Nanobody replacements at the interface with the chaperone NapD

The starting design is a 115-residue nanobody that sits against two helices and the adjoining loops of its target, the chaperone NapD from Hyphomicrobiales. All structures and binding effects here are inferred by computation, not observed experimentally.

Target sequence: MHEAVVISSLIVHARPAEMAVVRAAIAAMPGAEIHADDAAGRLIVVLETVSDRELTEMTTAIGAIGGVVGVNLVYHHTEGSAAKPAQPIRE

Starting nanobody: QVQLVESGGGLVQAGGSLRLSCAASGFTISGGYLAWYRQAPGKEREWVAAINPRGDRTKYADSVKGRFTISRDNAKNTVYLQMNSLKPEDTAVYYCYVLSGAEYWGQGTQVTVSA

Predicted starting complex, target first:
């Protein structure tokens, strides 16, 4: 089905008063997991996607959640490096 | 004009099935995360199911897993919820939700499951 898995870590910044709504919205997204959050409104979110295009779509969606004021990609890594192409897959 | 319009709700006996549809106009669901929520009388709105943009990953609330299936048809700009083995506890207003560059909510469709 999928050739590779792209694992990415984000810092999501939410208004503290809207944290419960933001957390619930992210938790419902297939491919997203919340690994940590704090009272200041930061969430550490790990995304599992099949491409950089899907990563962009997912981070854009997170940024559109009411109460989210910022999304920063901190790290991404492609799993399955044994099948890694000579060039990155692009969309 | 931007809207999501749900349809397919109604009255059904326990054990029966319904298929909800949610058609988007004024924007495309392509690239968006789609979900269904529901709200029963006197209860808070709860998440039911979600599907990613490609349609290859889904999530379900434990209360509906194995009975409900979310799907999408990007060409028809529509999201679906197939509801099988319905129980009286599934009685609620069902809302369509699209998360993409913005959040979009439908107006809701009533599902009533009689014993």
């Amino acid at each position: 089905m999928h050739e590779a898995v792209v694992i990415s870590s984000l810092i999501v910044h939410a208004r503290p008063a809207e944290m419960a709504v933001v957390r619930a919205a992210i938790a419902a997204m297939p491919g997203a997991e919340i690994h940590a959050d704090d009272a200041a409104g930061r969430l550490i979110v790990v995304l599992e996607t099949v491409s950089d295009r899907e990563l962009t779509e997912m981070t854009t969606a997170i940024g559109a959640i009411g109460g989210v004021v910022g999304v920063n990609l901190v790290y991404h890594h492609t799993e399955g490096s044994a099948a890694k192409p000579a060039q990155p897959i692009r969309e | 004009q931007v809207q999501l319009v749900e349809s397919g709700g109604g009255l059904v006996q326990a054990g029966g099935s319904l298929r909800l549809s949610c058609a988007a106009s004024g924007f495309t669901i392509s690239g968006g995360y789609l979900a269904w929520y529901r709200q029963a009388p006197g209860k808070e709105r709860e998440w039911v199911a979600a599907i990613n943009p490609r349609g290859d990953r889904t999530k379900y609330a434990d209360s509906v897993k194995g009975r409900f299936t979310i799907s999408r048809d990007n060409a028809k700009n529509t999201v679906y919820l197939q509801m099988n083995s319905l129980k009286p506890e599934d009685t609620a207003v069902y809302y369509c939700y699209v998360l993409s560059g913005a959040e979009y909510w439908g107006q809701g469709t009533q599902v009533t499951v009689s014993a």

Numbering runs sequentially along each chain and follows no antibody scheme. The binder's Tyr33 (CDR1) and Leu99 (CDR3) cover a nonpolar patch formed by target Met29, Pro30, Met58, Ala61, Ala64 and Ile65. Framework Trp47 rests on target Ala28. CDR2 faces target Pro30 and an acidic edge carrying Glu48 and Glu54, with binder Lys59 hydrogen bonding to the target backbone at Ala27 and Met29. Each step modifies the working design, meaning the best one so far.

Step 1. The p.Asn52Glu variant is predicted to bind the target far worse. Binder Asn52, in CDR2, hydrogen bonds to target Glu54. Glutamate cannot ordinarily donate that bond and brings a negative charge toward another, which may explain why the variant finds no reliable placement.

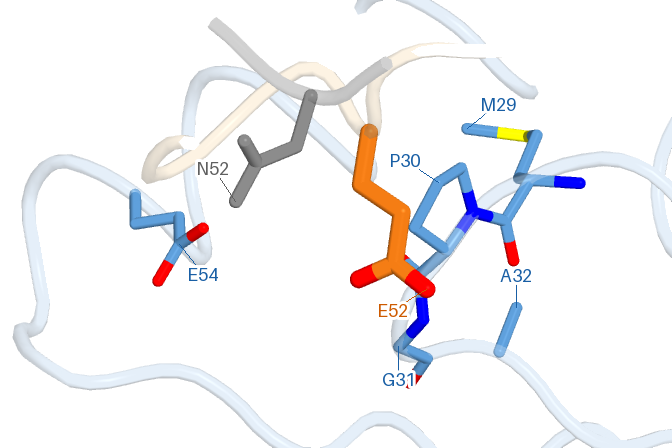
Binder p.Asn52Glu is laid onto the earlier pose near target Pro30 and Glu54, with the old side chain gray, the new one orange and target residues blue. Only one of the repeated predictions is pictured each time, with dashes for its possible hydrogen bonds; the discussion ignores those that don't recur across predictions.

Step 2. p.Ile51Asn with p.Thr58Tyr: a much worse binder, by prediction. Both CDR2 residues only graze target Pro30 beforehand, and the variant's position is uncertain. Residue 51 usually points into a nanobody's core, so a polar replacement might unsettle the loop, but the two effects cannot be separated.

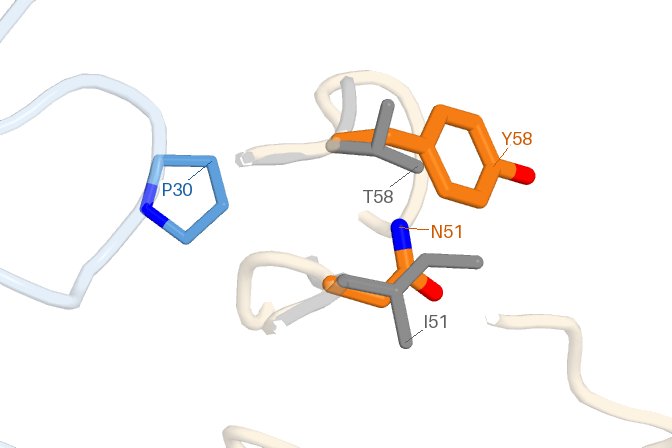
Binder p.Ile51Asn and p.Thr58Tyr are overlaid on the earlier pose beside target Pro30.

Step 3. p.Gly31Trp seems to diminish predicted affinity sharply. Binder Gly31, in CDR1, just brushes target Glu57. With tryptophan there, no convincing complex emerges. The ring may not fit, or the loop may need glycine's backbone freedom.

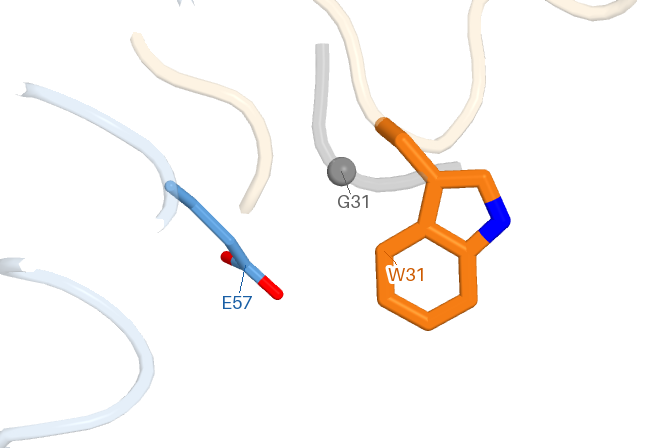
Binder p.Gly31Trp is shown with target Glu57.

Step 4. If p.Tyr33Arg is tested, it is expected to come out far behind the working design. Binder Tyr33 lies against target Met29, Pro30, Met58 and Ala61, while the arginine variant has no dependable pose. A flexible, charged side chain is probably a poor cover for this nonpolar surface, even with glutamates nearby.

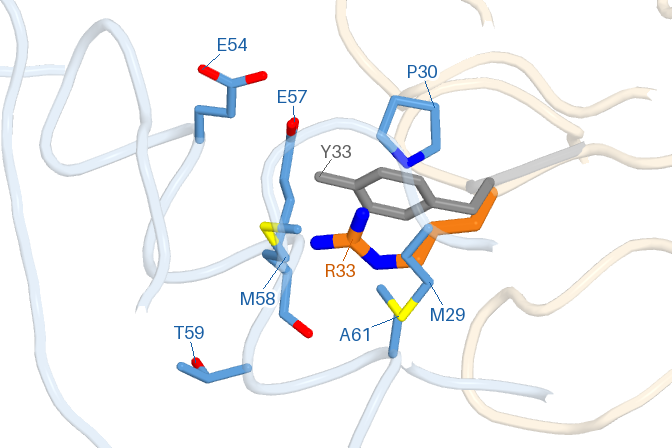
Binder p.Tyr33Arg is superposed on the earlier pose among target Met29, Pro30, Glu54, Met58 and Ala61.

Step 5. Looking at p.Tyr33Arg together with p.Asp56Ser, the computed binding verdict is strongly unfavorable. Binder Asp56, in CDR2, sits near the like-charged target Glu54, and serine removes that charge. The variant still cannot be placed with confidence. Since p.Tyr33Arg does the same alone, this says little about the serine. The starting design remains the working design.

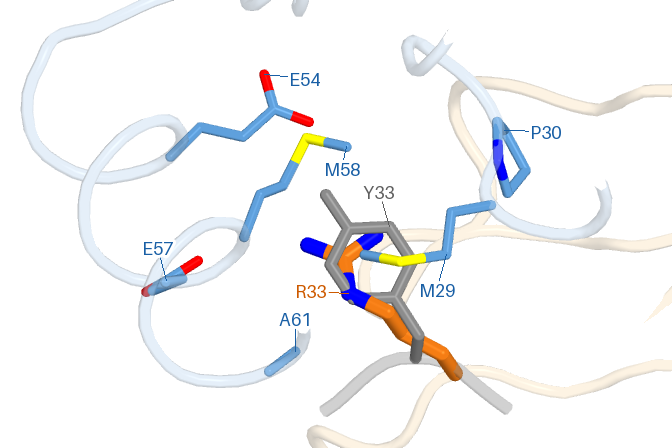
Binder p.Tyr33Arg is shown with target Met29, Pro30, Glu54, Glu57, Met58 and Ala61.

Step 6. p.Arg54Ser plus p.Ser100Gly vs. the working design: predicted stronger. In CDR2, Arg54 leans on target Val50, whereas Ser54 hydrogen bonds to target Glu54 through both side chain and backbone. In CDR3, residue 100 skims target Thr60, Ala61 and Ala64 either way. Binder Pro53 now packs against target Glu54 and Met58, and binder Arg57 against target Pro30. In exchange, binder Tyr33 loses target Met58 and Ala61, and binder Glu103 comes off target Ile65. A small hydrogen bond donor plausibly lets CDR2 settle closer, though this step alone cannot divide the credit. Both replacements carry forward.

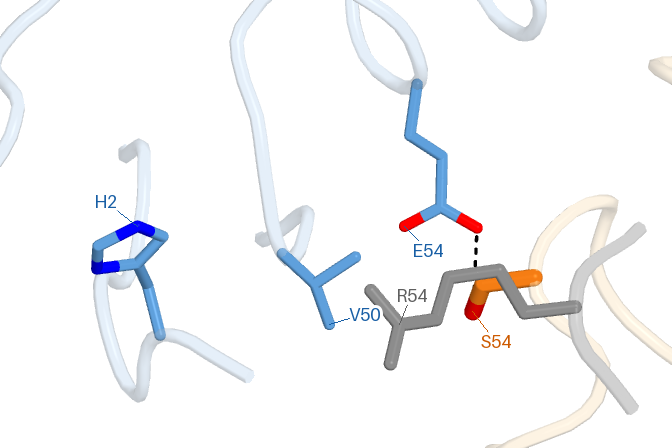
Binder p.Arg54Ser is shown with target His2, Val50 and Glu54.

Step 7. The p.Gly31Asn variant is modelled as binding the target worse. Asparagine packs against target Glu57, which glycine hardly reaches, so the contacts do not explain the drop. Taken with the tryptophan result, it suggests that this part of CDR1 favors glycine's flexibility or small size.

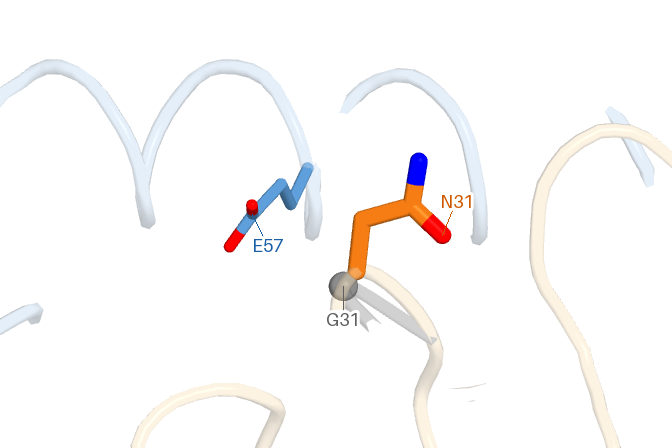
Binder p.Gly31Asn is shown beside target Glu57.

Step 8. p.Asp56Ser: a better binder in the prediction. Binder Asp56 holds a negative charge close to target Glu54, while Ser56 only lightly touches that residue and target Val50. No new bond appears, so relief of repulsion is the likely benefit, apparently masked in step 5 by the loss of binder Tyr33. Ser56 joins the working design.

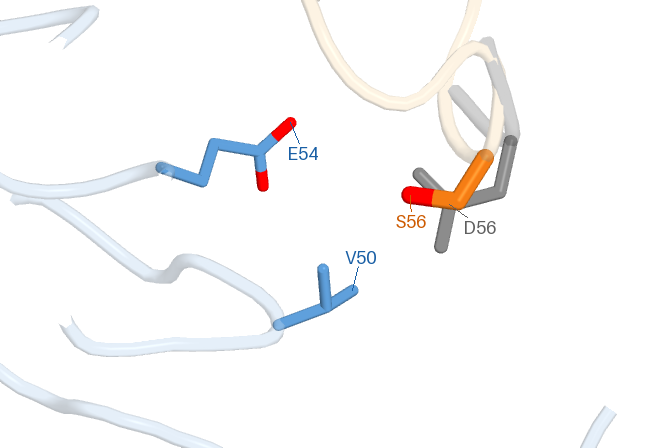
Binder p.Asp56Ser is shown with target Val50 and Glu54.

Step 9. p.Leu99Pro seems to diminish computed affinity greatly. Binder Leu99 nestles against target Ala61, Ala64 and Ile65, and the proline variant has no trustworthy placement. Proline is shorter and restricts the backbone, so it probably gives up this hydrophobic contact and may also distort CDR3.

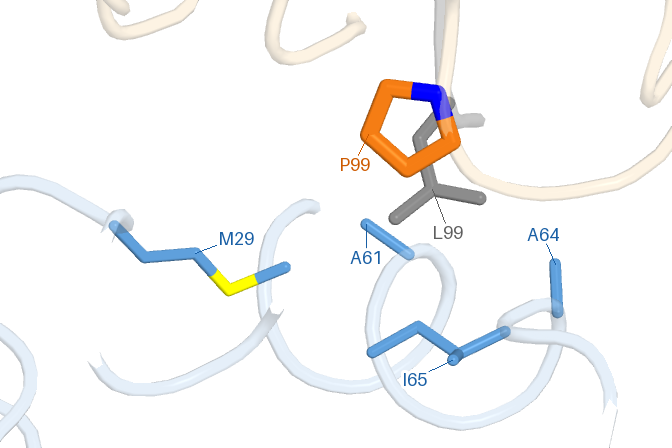
Binder p.Leu99Pro is laid onto the earlier pose with target Met29, Ala61, Ala64 and Ile65.

Step 10. If p.Asn52His and p.Gly100Lys are tested together, the prediction puts them well behind the working design. One replaces the binder amide that bonds to target Glu54. The other puts a long, charged side chain where glycine skims target Thr60, Ala61 and Ala64. The pose becomes uncertain, and either replacement could be crowding the interface.

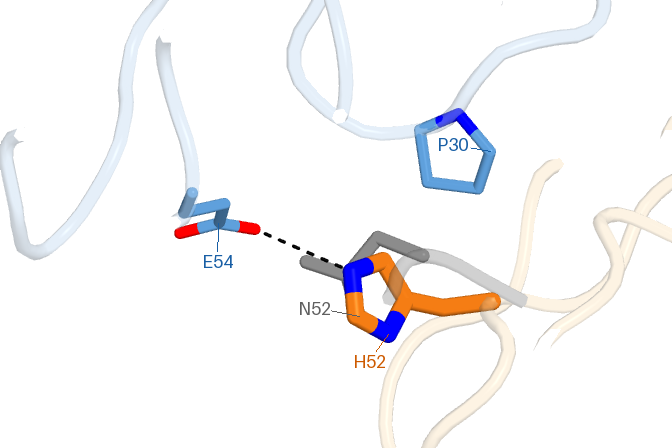
Binder p.Asn52His is shown with target Pro30 and Glu54.

Step 11. Looking at p.Pro53Lys, the predicted verdict is heavily unfavorable. Binder Pro53, in CDR2, sits against target Glu54, Glu57 and Met58. Lysine might seem a good partner for two glutamates, yet no credible pose results. Proline's compact shape and rigidity may matter more here than charge.

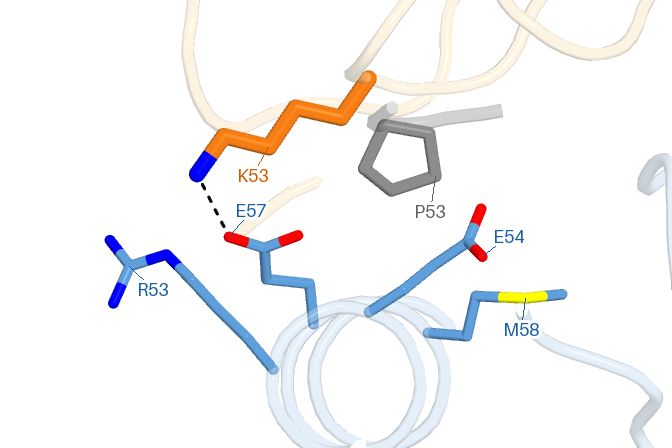
Binder p.Pro53Lys is shown with target Arg53, Glu54, Glu57 and Met58.

Step 12. p.Pro53Phe vs. the working design: much weaker, as modelled. Phenylalanine still meets target Glu54 and Glu57 but misses Met58, and binder Ser54 loses both hydrogen bonds to target Glu54. The replacement apparently disturbs how the loop presents the neighboring residue.

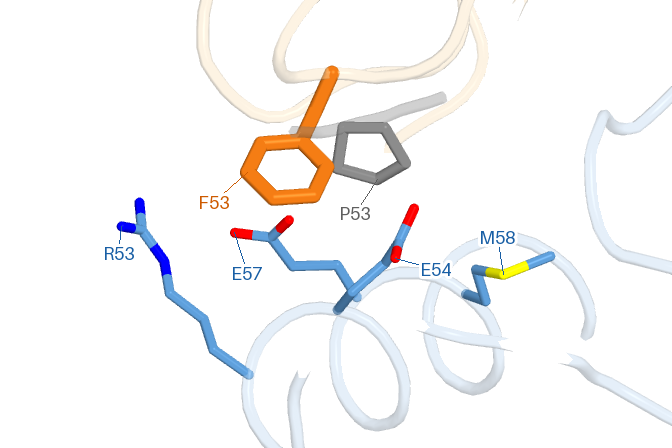
Binder p.Pro53Phe is shown among target Arg53, Glu54, Glu57 and Met58.

Step 13. The p.Pro53Ala variant is expected to bind the target far worse. Alanine keeps only a faint contact with target Glu57, and both bonds from binder Ser54 disappear again. Binder Tyr33 regains target Met58 and binder Glu103 bonds to the backbone of target Gly66, without making up the loss. With small, aromatic and charged replacements all faring badly, the likely explanation is that proline both fits against the helix and holds the CDR2 turn.

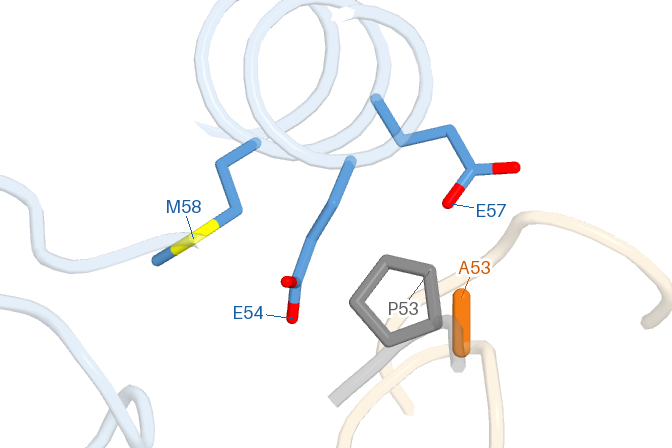
Binder p.Pro53Ala is shown with target Glu54, Glu57 and Met58.

Step 14. p.Ile51Phe with p.Ala102Ile: a far worse predicted binder. Before and after, binder residue 51 only grazes target Pro30, and residue 102, in CDR3, only grazes target Ala64. Binder Asn52 picks up contact with target Pro30, but binder Leu99 loses target Ile65. The added bulk may shift the loops, though these modest changes hardly account for so large a drop, and neither replacement is isolated.

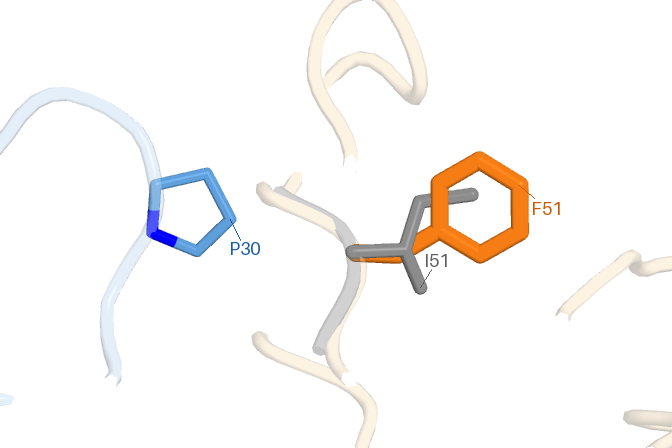
Binder p.Ile51Phe is shown near target Pro30.

Step 15. p.Gly100Ser seems to leave predicted affinity about intact. The restored serine makes no lasting target contact, where glycine brushes the helix, and binder Glu103 again packs against target Ile65. The working design keeps Gly100. Because this reversal matters so little, p.Arg54Ser probably supplies the gain in step 6.

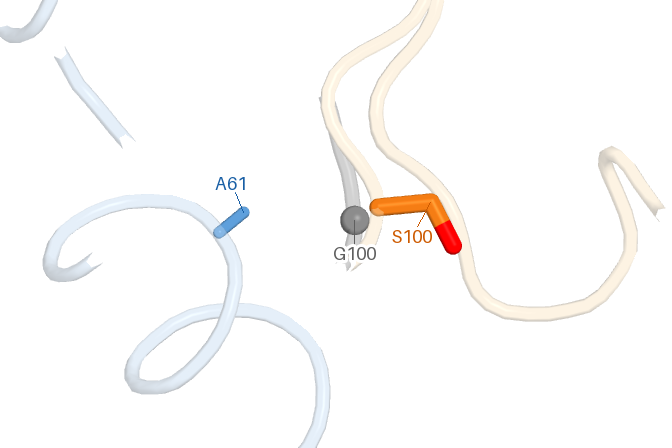
Binder p.Gly100Ser is shown near target Ala61.

Step 16. If p.Arg57His and p.Glu103Ser are tested as a pair, they are predicted to fall far behind the working design. Binder Arg57, in CDR2, lies on target Pro30 and forms a salt bridge with target Glu48. Binder Glu103, in CDR3, has only light contacts with target Ala64, Ile65 and Gly66. The variant lacks a reliable pose. Histidine is shorter and mostly neutral, making the salt bridge the obvious suspect, but the serine may contribute.

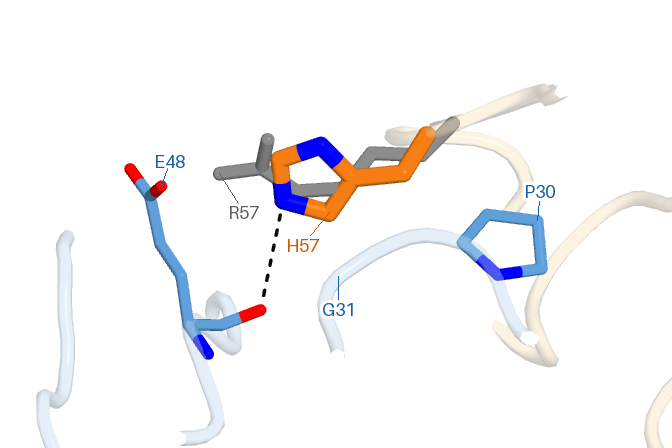
Binder p.Arg57His is shown with target Pro30, Gly31 and Glu48.

Step 17. Looking at p.Leu34Pro, the modelled binding verdict is favorable. Neither side chain at this CDR1 position makes steady contact with the target. Next door, however, binder Tyr33 leaves target Pro30, packs against target Glu54 and Glu57, and gains a hydrogen bond to that Glu54. Binder Pro53 loses target Met58, and binder Ser54 loses its backbone bond. Proline presumably acts indirectly, re-aiming the tyrosine. It carries forward, though a proline at this normally buried position would merit a folding check.

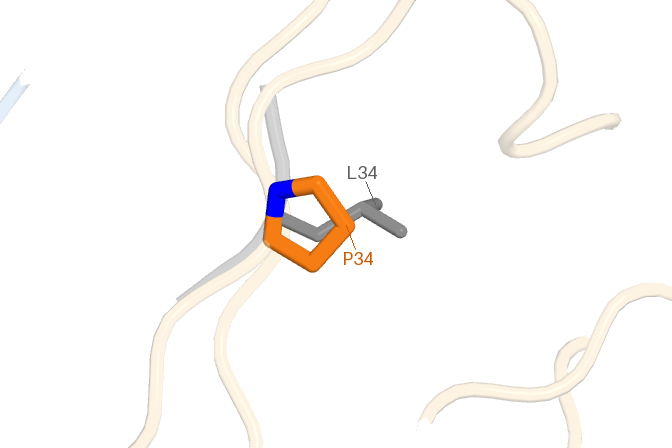
Binder p.Leu34Pro is shown with no target residue close enough to draw.

Step 18. p.Ser56Arg vs. the working design: predicted weaker. Binder Ser56 scarcely touches target Val50, while arginine reaches target Glu3 and forms a salt bridge. Meanwhile, binder Tyr33 loses its packing against target Glu54 and Glu57. The new ion pair seems not to repay that loss, so Ser56 stays.

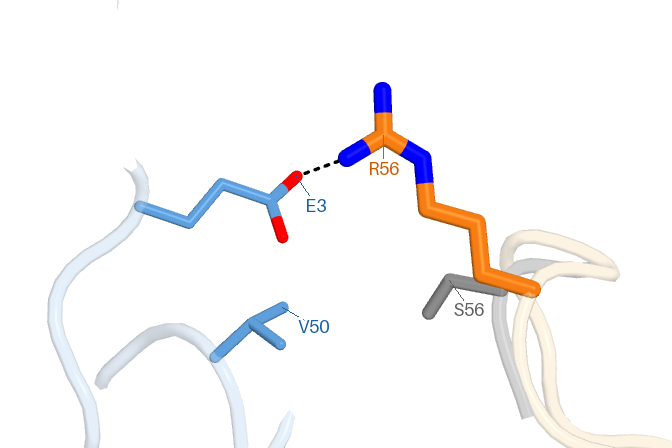
Binder p.Ser56Arg is shown with target Glu3 and Val50.

The best design overall is the one from step 17, carrying p.Leu34Pro, p.Arg54Ser, p.Asp56Ser and p.Ser100Gly. It is predicted to bind far better than the starting design, with a confidently modelled interface.

Final nanobody: QVQLVESGGGLVQAGGSLRLSCAASGFTISGGYPAWYRQAPGKEREWVAAINPSGSRTKYADSVKGRFTISRDNAKNTVYLQMNSLKPEDTAVYYCYVLGGAEYWGQGTQVTVSA

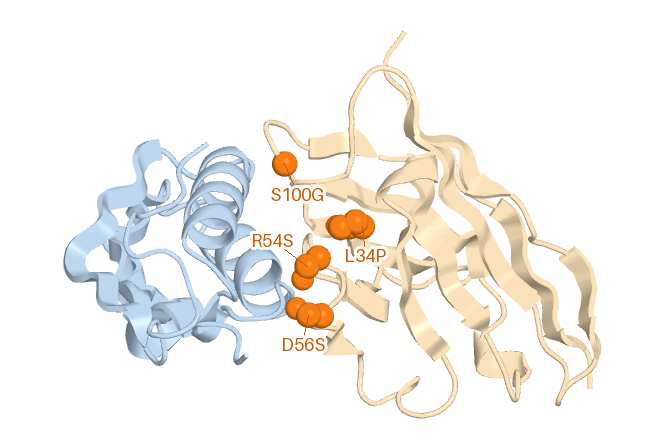
The whole final complex has the target in pale blue, the binder in pale orange and the side chains that differ from the start as orange spheres.

For this target, the predictions favor hydrophobic cover over the nonpolar patch. Binder Tyr33 supplies an aromatic ring against target Met29, Met58 and Ala61, along with a hydrogen bond to target Glu54, apparently helped by binder Pro34. Binder Leu99 supplies an aliphatic side chain against target Met29, Ala61, Ala64 and Ile65. Binder Trp47, Ala50 and Lys59 contact the target's Ala27 to Pro30 stretch, although none is varied here, and binder Glu103 meets target Ile65 and Gly66.

Along the acidic edge, the predictions favor a neutral hydrogen bond donor at binder Asn52, a rigid Pro53, small polar serines at 54 and 56, and the long, positive Arg57 reaching target Glu48. Binder position 31 does best as glycine, while 100 accepts glycine or serine. They disfavor negative charge near target Glu54, arginine at binder position 33, proline at 99, and any of the replacements tried at 53. Adding positive charge simply because the target is acidic does not help in these models, and a new contact can accompany weaker predicted binding when the central packing suffers.